Side-chain replacements in a nanobody against ribosomal protein bS6

The site on small ribosomal subunit protein bS6 from Saganbacteria poses a mixed chemical problem. A helix and the neighboring strands present small and large nonpolar side chains, with glutamates and a lysine among them. A binder has to cover the nonpolar surface while leaving each charged group either in water or with a suitable partner.

Target sequence: MRDYEALVILKPILTEEQVASFVARAKKKIESKNGEFVKVENMGNRKLPFRMNKHKSEKDGLFILIKFKGEGDIVFALRDDFRIQEDILRHLISHVSEDQKVLIEELEVEHVAEVKEAN

Starting nanobody (VHH): QVQLQESGGGLVQPGGSLRLSCAASGLTFGLYHMGWFRQAPGKEREFVAMIRAIFGSTDYADSVKGRFTISRDNGKNTVYLQMDSLKPEDTAVYYCAAQDFLARNPRKISDYISWGQGTQVTVSS

Folding the sequences together gives this model.
């Protein structure tokens, strides 16, 4: 099994119950693909550092980090599930290795519209 | 499978302070609301404080508000209870407990699925 991280940016207006439901849904999807849900971190509301118009640059997002284990096809399943959820503003799923941790941290802090592979 | 272990209890004078710790294992700690309950001799176990998964919001019994502070460290799988301005009526066995993060009633004892063995707190002059 490989280690993965999903960074998910949710609408900041969601209630705690709505966020718990999102986490439960993600956990169920991971486990349905024989994966292991490892950890959830609430990274809090943060300003979106996207290249957005002025109105959107003033908006926050709720940053949730999910750590999990699984096979490569679990990533497809989880991305497909995230894609249809209205409450998700952005998401990124990455395989975690020692060499990849720097890229994930840079994405989390700065939130670039495009992740350059050379980074 | 799930184990909760309290520590930090003891004997203290009125007005004193203690800090309880509860180490958890065998669970995905971030998916659990964590609580403290207490039971004085001859009394029923009662709610003291809880801290929610994910957001870390808290709830306190009226009798301890402003004196007790619950906190959690998800990196250490540990929940804490800082007890200040202790009174003789705070004397009890204190229990750590875990509740599934989808549960909605933070004070309902029957909704807590895992319990520690307890730590004694005695407040006397």
């Amino acid at each position: 099994m490989r280690d993965y991280e999903a960074l998910v940016i949710l609408k900041p207006i969601l209630t705690e119950e709505q966020v718990a439901s999102f986490v439960a849904r993600a956990k169920k999807k991971i486990e349905s693909k024989n994966g292991e849900f490892v950890k959830v971190e609430n990274m809090g509301n943060r300003k979106l550092p996207f290249r957005m118009n002025k109105h959107k640059s003033e908006k926050d997002g709720l940053f949730i980090l999910i750590k999990f284990k699984g096979e490569g096809d679990i990533v497809f399943a989880l991305r497909d599930d995230f894609r249809i959820q209205e409450d998700i503003l952005r998401h990124l799923i990455s395989h975690v290795s020692e060499d990849q941790k720097v890229l994930i941290e840079e994405l989390e802090v700065e939130h670039v519209a495009e992740v350059k592979e050379a980074n | 499978q799930v184990q909760l272990q309290e520590s930090g209890g003891g004997l203290v004078q009125p007005g004193g302070s203690l800090r309880l710790s509860c180490a958890a294992s065998g669970l995905t700690f971030g998916l659990y609301h964590m609580g403290w309950f207490r039971q004085a001799p001859g009394k029923e176990r009662e709610f003291v404080a809880m801290i929610r998964a994910i957001f870390g919001s808290t709830d306190y019994a009226d009798s301890v508000k402003g004196r007790f502070t619950i906190s959690r460290d998800n990196g250490k799988n540990t929940v804490y209870l800082q007890m200040d301005s202790l009174k003789p009526e705070d004397t009890a066995v204190y229990y750590c407990a875990a509740q599934d993060f989808l549960a909605r009633n933070p004070r309902k004892i029957s909704d807590y699925i895992s319990w520690g063995q307890g730590t004694q707190v005695t407040v006397s002059s």

All structures and binding effects here are a structure prediction model's estimates, plausible perhaps, but never measured. Numbering runs sequentially along each chain and follows no antibody scheme, and every replacement is in the binder.

At the start, T28 of the binder's CDR1 rests on target F37, and L31 lies against target K27 and F37. In CDR2, I54 meets target V23 and N42, F55 covers target E16, V19 and L62, and S57 hydrogen bonds to target E16. In CDR3, F101 and L102 sit on the target helix around A20 and A24, and R104 forms a salt bridge with target E17.

Variant 1. L to D at position 31 gives a poorer predicted binder than the starting design. The leucine in CDR1 lies against target K27 and F37, and with aspartate the model finds no reliable placement for the nanobody. A carboxylate could in principle pair with the lysine, but it is probably a poor substitute for hydrocarbon beside the aromatic ring.

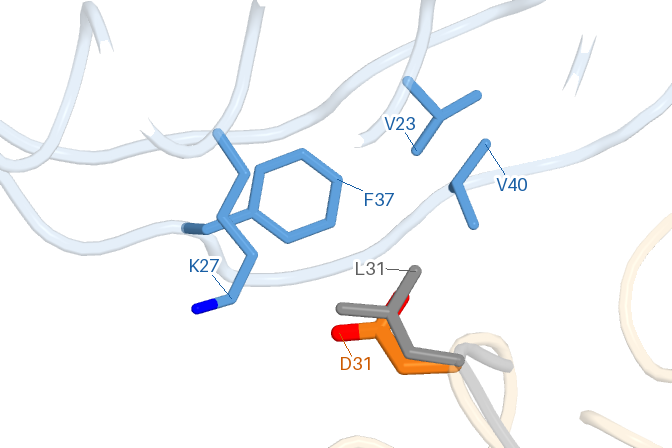
L to D at position 31, overlaid on the earlier pose, with the old side chain gray, the new one orange and target V23, K27, F37 and V40 blue. Each close-up shows one of several predicted models, with close polar atoms joined by dashes; some don't hold up in repeat predictions, and the text doesn't count them.

Variant 2. With G to F at position 30 and R to D at position 104, predicted affinity falls. Binder G30 only grazes target V40, while R104 pairs with target E17. The variant's pose is uncertain. Crowding in CDR1 and repulsion between carboxylates are both plausible causes, and the two cannot be separated here. The starting design stays.

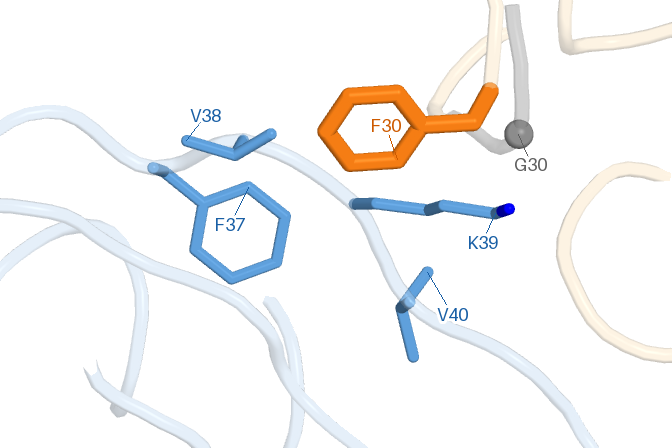
G to F at position 30, beside target F37, V38, K39 and V40.

Variant 3. R to G at position 52, together with R to K at position 104, is superior by the score and becomes the best design so far. The lysine in CDR3 preserves the salt bridge to target E17. In CDR2, R52 has only marginal contact with target E16, and glycine makes no lasting contact. No new interaction at either position explains the gain, though removing a bulky arginine may give the loop room to settle.

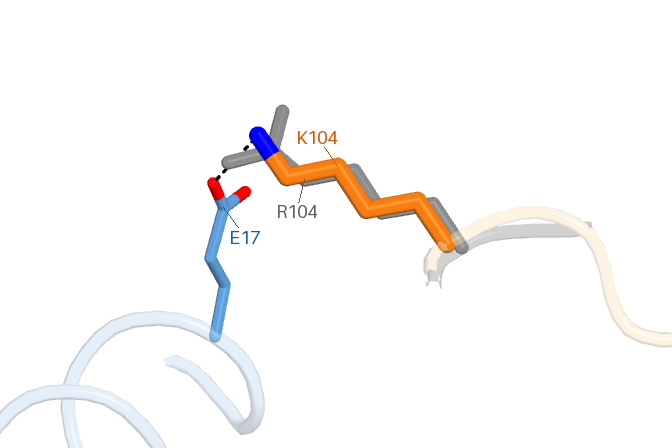
R to K at position 104, with target E17.

Variant 4. L to I at position 31 makes a far poorer predicted binder, so leucine stays. The contact with target K27 and F37 gives way to a complex that cannot be modelled with confidence. The isomers are similarly nonpolar, which points to shape: isoleucine branches next to the backbone and may fit badly in this particular design.

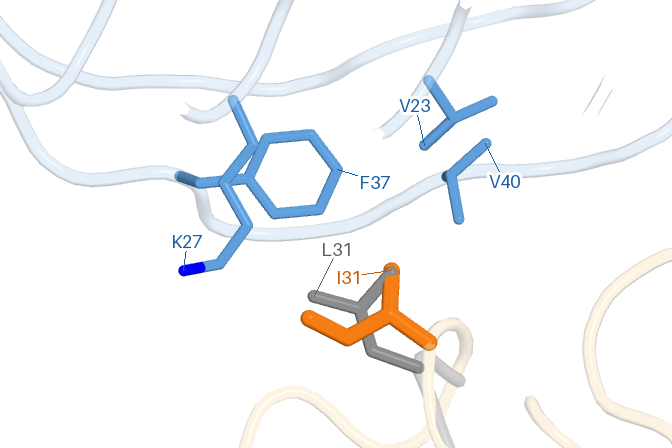
L to I at position 31, among target V23, K27, F37 and V40.

Variant 5. On changing L to Q at position 31, predicted affinity falls steeply, and the replacement is dropped. No dependable pose emerges. Glutamine is long enough to reach target K27 and F37, but its amide presumably pays a price for leaving water that leucine avoids.

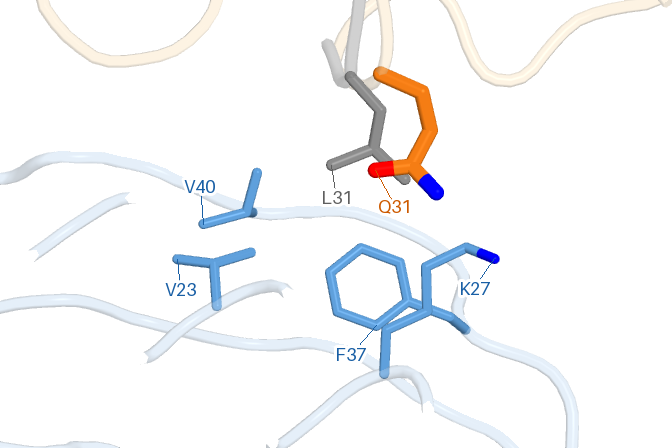
L to Q at position 31, superimposed on the earlier pose, with target V23, K27, F37 and V40.

Variant 6. K to N at position 104 is far inferior by the score and is discarded. The lysine forms a salt bridge with target E17, whereas the asparagine variant has no well-defined binding mode. A short, neutral amide probably lacks both the reach and the charge that help position CDR3 at this stage.

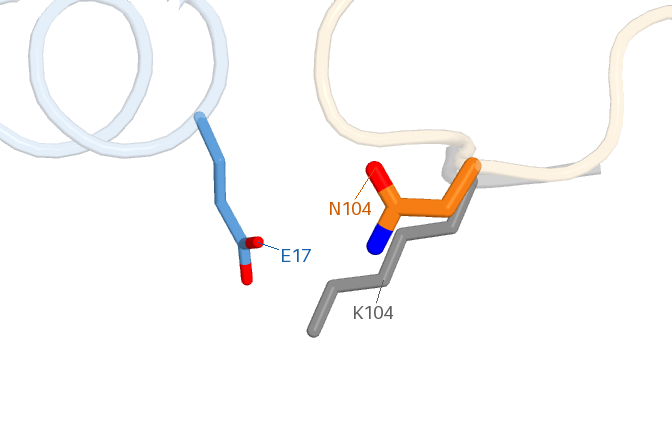
K to N at position 104, near target E17.

Variant 7. K to R at position 104 leaves predicted affinity about the same, and lysine is retained. Either cation pairs with target E17, and a regained contact between binder T28 and target F37 brings no clear benefit. This variant differs from the starting design only by its G52, so the gain in variant 3 appears to come mainly from that glycine.

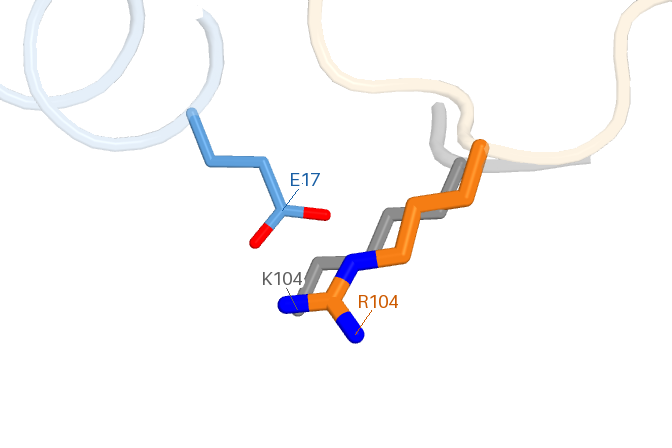
K to R at position 104, shown with target E17.

Variant 8. Combining S to E at position 57 with L to R at position 102 yields a much poorer predicted binder, which is set aside. Binder S57 hydrogen bonds to target E16, and L102 covers target A20 and A24. The model cannot settle on a pose for the variant. Glutamate may repel target E16, and arginine may bring charge onto a nonpolar patch, but either could account for the loss.

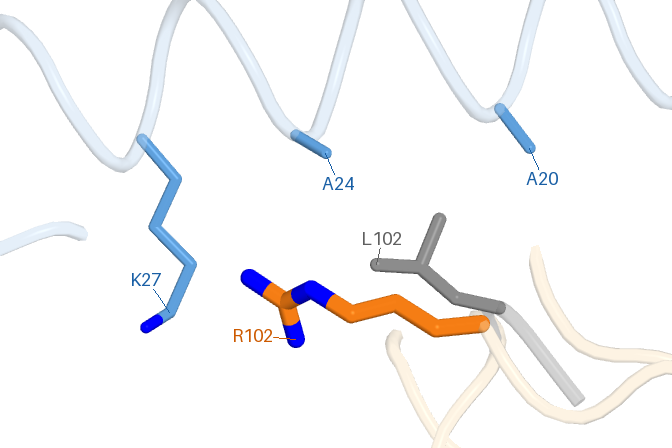
L to R at position 102, placed on the earlier pose, with target A20, A24 and K27.

Variant 9. With F to L at position 101, predicted affinity rises, and this is now the best design so far. The CDR3 ring contacts target A20, V23 and A24. Leucine keeps A20 and V23, while binder I54 loses its contact with target A20. These losses do not explain the improvement, although a smaller, flexible side chain may sit more comfortably on the helix.

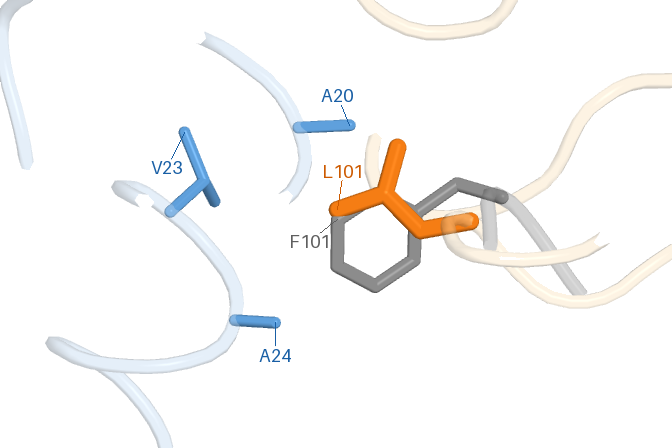
F to L at position 101, against target A20, V23 and A24.

Variant 10. G to V at position 30 is markedly inferior by the score, so glycine remains. This CDR1 residue merely brushes target V40, yet valine leaves the binding geometry unresolved. The loop may need a backbone conformation, or a close approach to the strand, that a bulky side chain prevents. That would also fit the phenylalanine in variant 2.

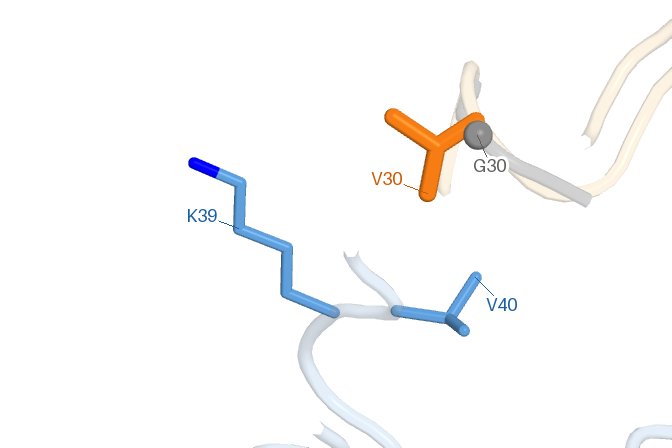
G to V at position 30, next to target K39 and V40.

Variant 11. F to Q at position 55 and S to N at position 57 together make a far poorer predicted binder, and neither is kept. Binder F55 covers target E16, V19 and L62, and the S57 hydroxyl bonds to that same glutamate. The amides cannot be placed reliably. Loss of nonpolar cover is a likely cause, but altered hydrogen bonding at position 57 could matter as much.

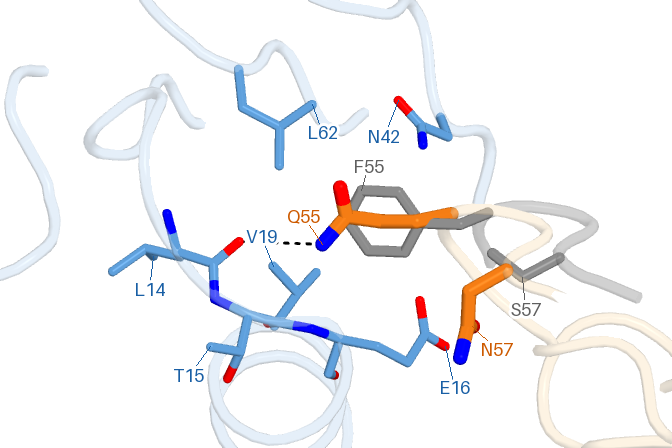
F to Q at position 55 and S to N at position 57, with target residues including E16, V19 and L62.

Variant 12. After I to Y at position 54, predicted affinity falls sharply, and isoleucine stays. It nestles against target V23 and N42, with a backbone hydrogen bond to N42. Tyrosine gives no trustworthy pose, perhaps because its long, rigid ring pushes CDR2 away from the strand.

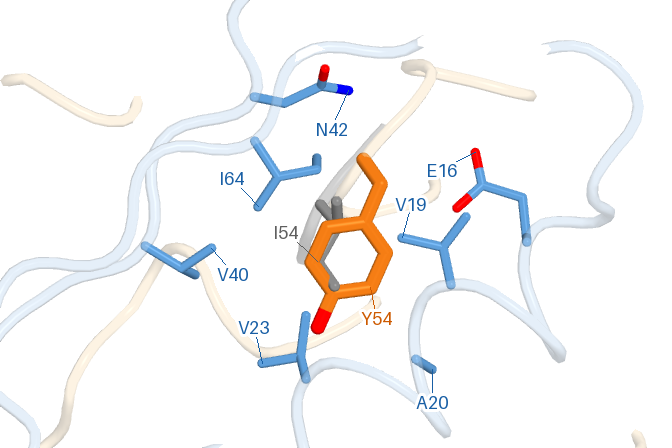
I to Y at position 54, amid target residues including V19, V23, V40, N42 and I64.

Variant 13. I to M at position 54, paired with F to Y at position 55, is far inferior by the score and is not carried forward. The original residues span the nonpolar surface of target V19, V23 and L62, and the variant's placement is doubtful. Both replacements look conservative, but methionine gives up a compact branched shape and tyrosine adds a hydroxyl that may lack a partner. Their separate effects are unknown.

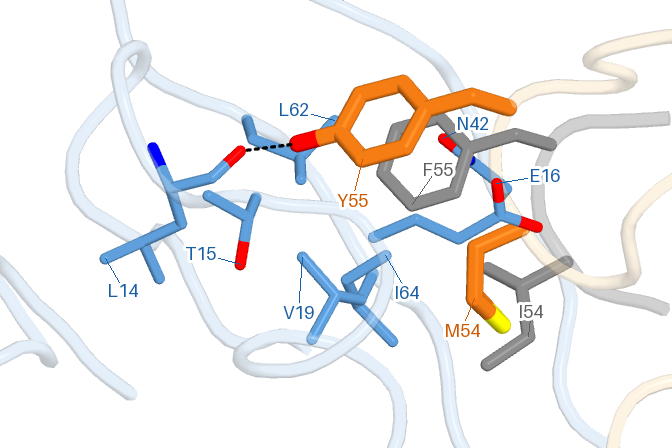
I to M at position 54 and F to Y at position 55, near target residues including E16, V19, N42 and L62.

Variant 14. F to L at position 55 produces a better predicted binder, which becomes the best design so far. Leucine keeps the contacts with target E16, V19 and L62 and adds a backbone hydrogen bond to E16. Binder A53 and I54 also gain backbone hydrogen bonds to this glutamate, and H33 comes to rest against it. Meanwhile, binder I54 loses its packing against target N42, and L102 leaves target A20. The smaller side chain seems to let CDR2 close around the glutamate, where backbone NH groups could stand in for water.

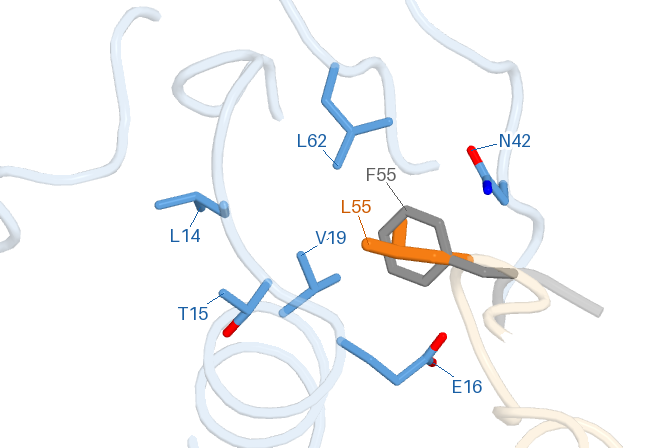
F to L at position 55, with target L14, T15, E16, V19, N42 and L62.

Variant 15. With L to R at position 55, predicted affinity falls, so leucine is kept. Arginine retains the leucine's contacts and adds hydrogen bonds to target N45 and to the backbone of target P12 and L14. The extra bonds may not repay the cost of immobilizing a long side chain and partly burying its charge beside target V19 and L62.

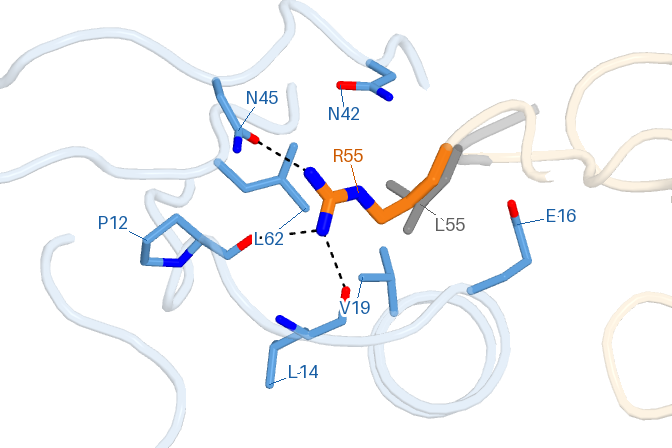
L to R at position 55, among target residues including P12, L14, E16, N45 and L62.

Variant 16. G to N at position 52 is inferior by the score, and glycine stays. Both residues make only glancing contact with target E16, but the neighbors change: binder H33 loses its contact with that glutamate, and A53 and I54 lose their backbone hydrogen bonds to it. A side chain here probably hinders the loop from wrapping the carboxylate, consistent with the earlier benefit of removing arginine.

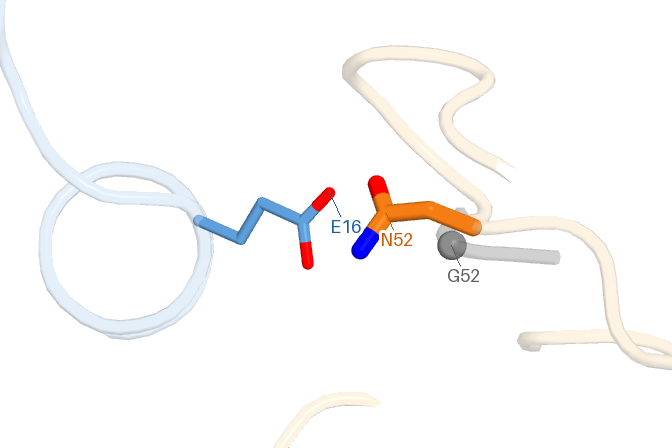
G to N at position 52, beside target E16.

Variant 17. L to I at position 101 is about equal by the score and is not adopted. In the best design so far, leucine reaches target A20, V23 and A24, while isoleucine touches A20 and V23. This part of the helix appears to accept either aliphatic shape.

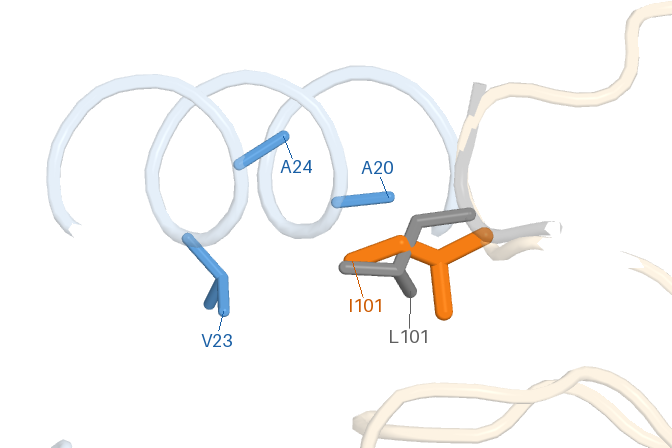
L to I at position 101, facing target A20, V23 and A24.

Variant 18. T to I at position 28 with L to I at position 31 leaves predicted affinity essentially unchanged, and neither is carried forward. Binder T28 skims target V38, whereas I28 leans on target F37. Binder I31 keeps the leucine's contacts with target K27 and F37, in contrast to variant 4. The new I28 may compensate, or the intervening CDR2 and CDR3 replacements may make the interface more tolerant.

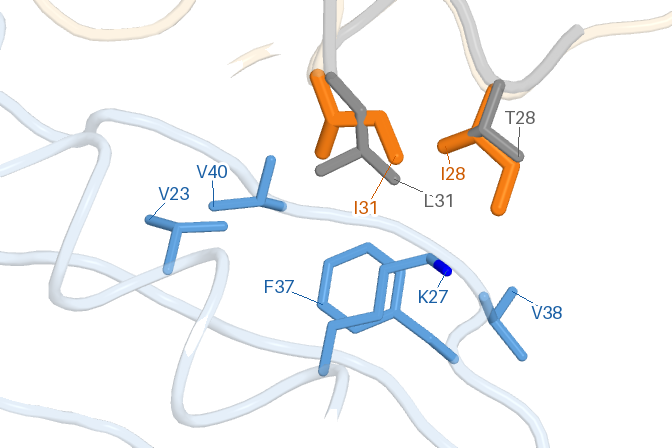
T to I at position 28 and L to I at position 31, with target V23, K27, F37, V38 and V40.

The best design overall is variant 14, a far better predicted binder than the start, with a confidently modelled interface. It carries R to G at position 52, F to L at positions 55 and 101, and R to K at position 104.

Final sequence: QVQLQESGGGLVQPGGSLRLSCAASGLTFGLYHMGWFRQAPGKEREFVAMIGAILGSTDYADSVKGRFTISRDNGKNTVYLQMDSLKPEDTAVYYCAAQDLLAKNPRKISDYISWGQGTQVTVSS

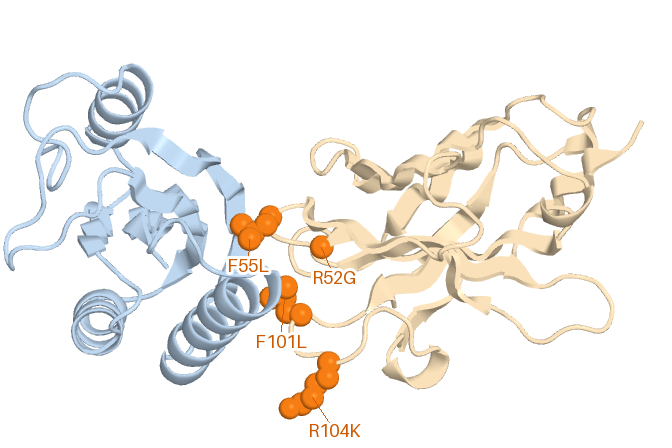
The whole final complex, with the target pale blue, the binder pale orange and the side chains that differ from the start as orange spheres.

The predictions favor a binder whose CDR2 wraps target E16, using backbone hydrogen bonds from positions 53 through 57, the S57 hydroxyl and support from H33. Glycine at position 52 and leucine at position 55 appear to permit this arrangement. Binder I54 ties the loop to target N42 through a backbone hydrogen bond and covers target V19, V23 and V40.

The remaining nonpolar surface is best served by medium-sized aliphatic side chains: leucine at position 31 against target K27 and F37, leucine or isoleucine at position 101 on the helix, and the original L102 by target S21 and A24. Lysine or arginine is favored at position 104, although the salt bridge to target E17 is not among the final model's contacts.

The predictions disfavor bulk at positions 30 and 52, polar side chains at position 31, tyrosine at position 54, arginine at position 55 and loss of the positive charge at position 104. Isoleucine at position 31 depends on its context. At positions 55 and 101, they prefer a compact aliphatic side chain to the larger phenylalanine ring.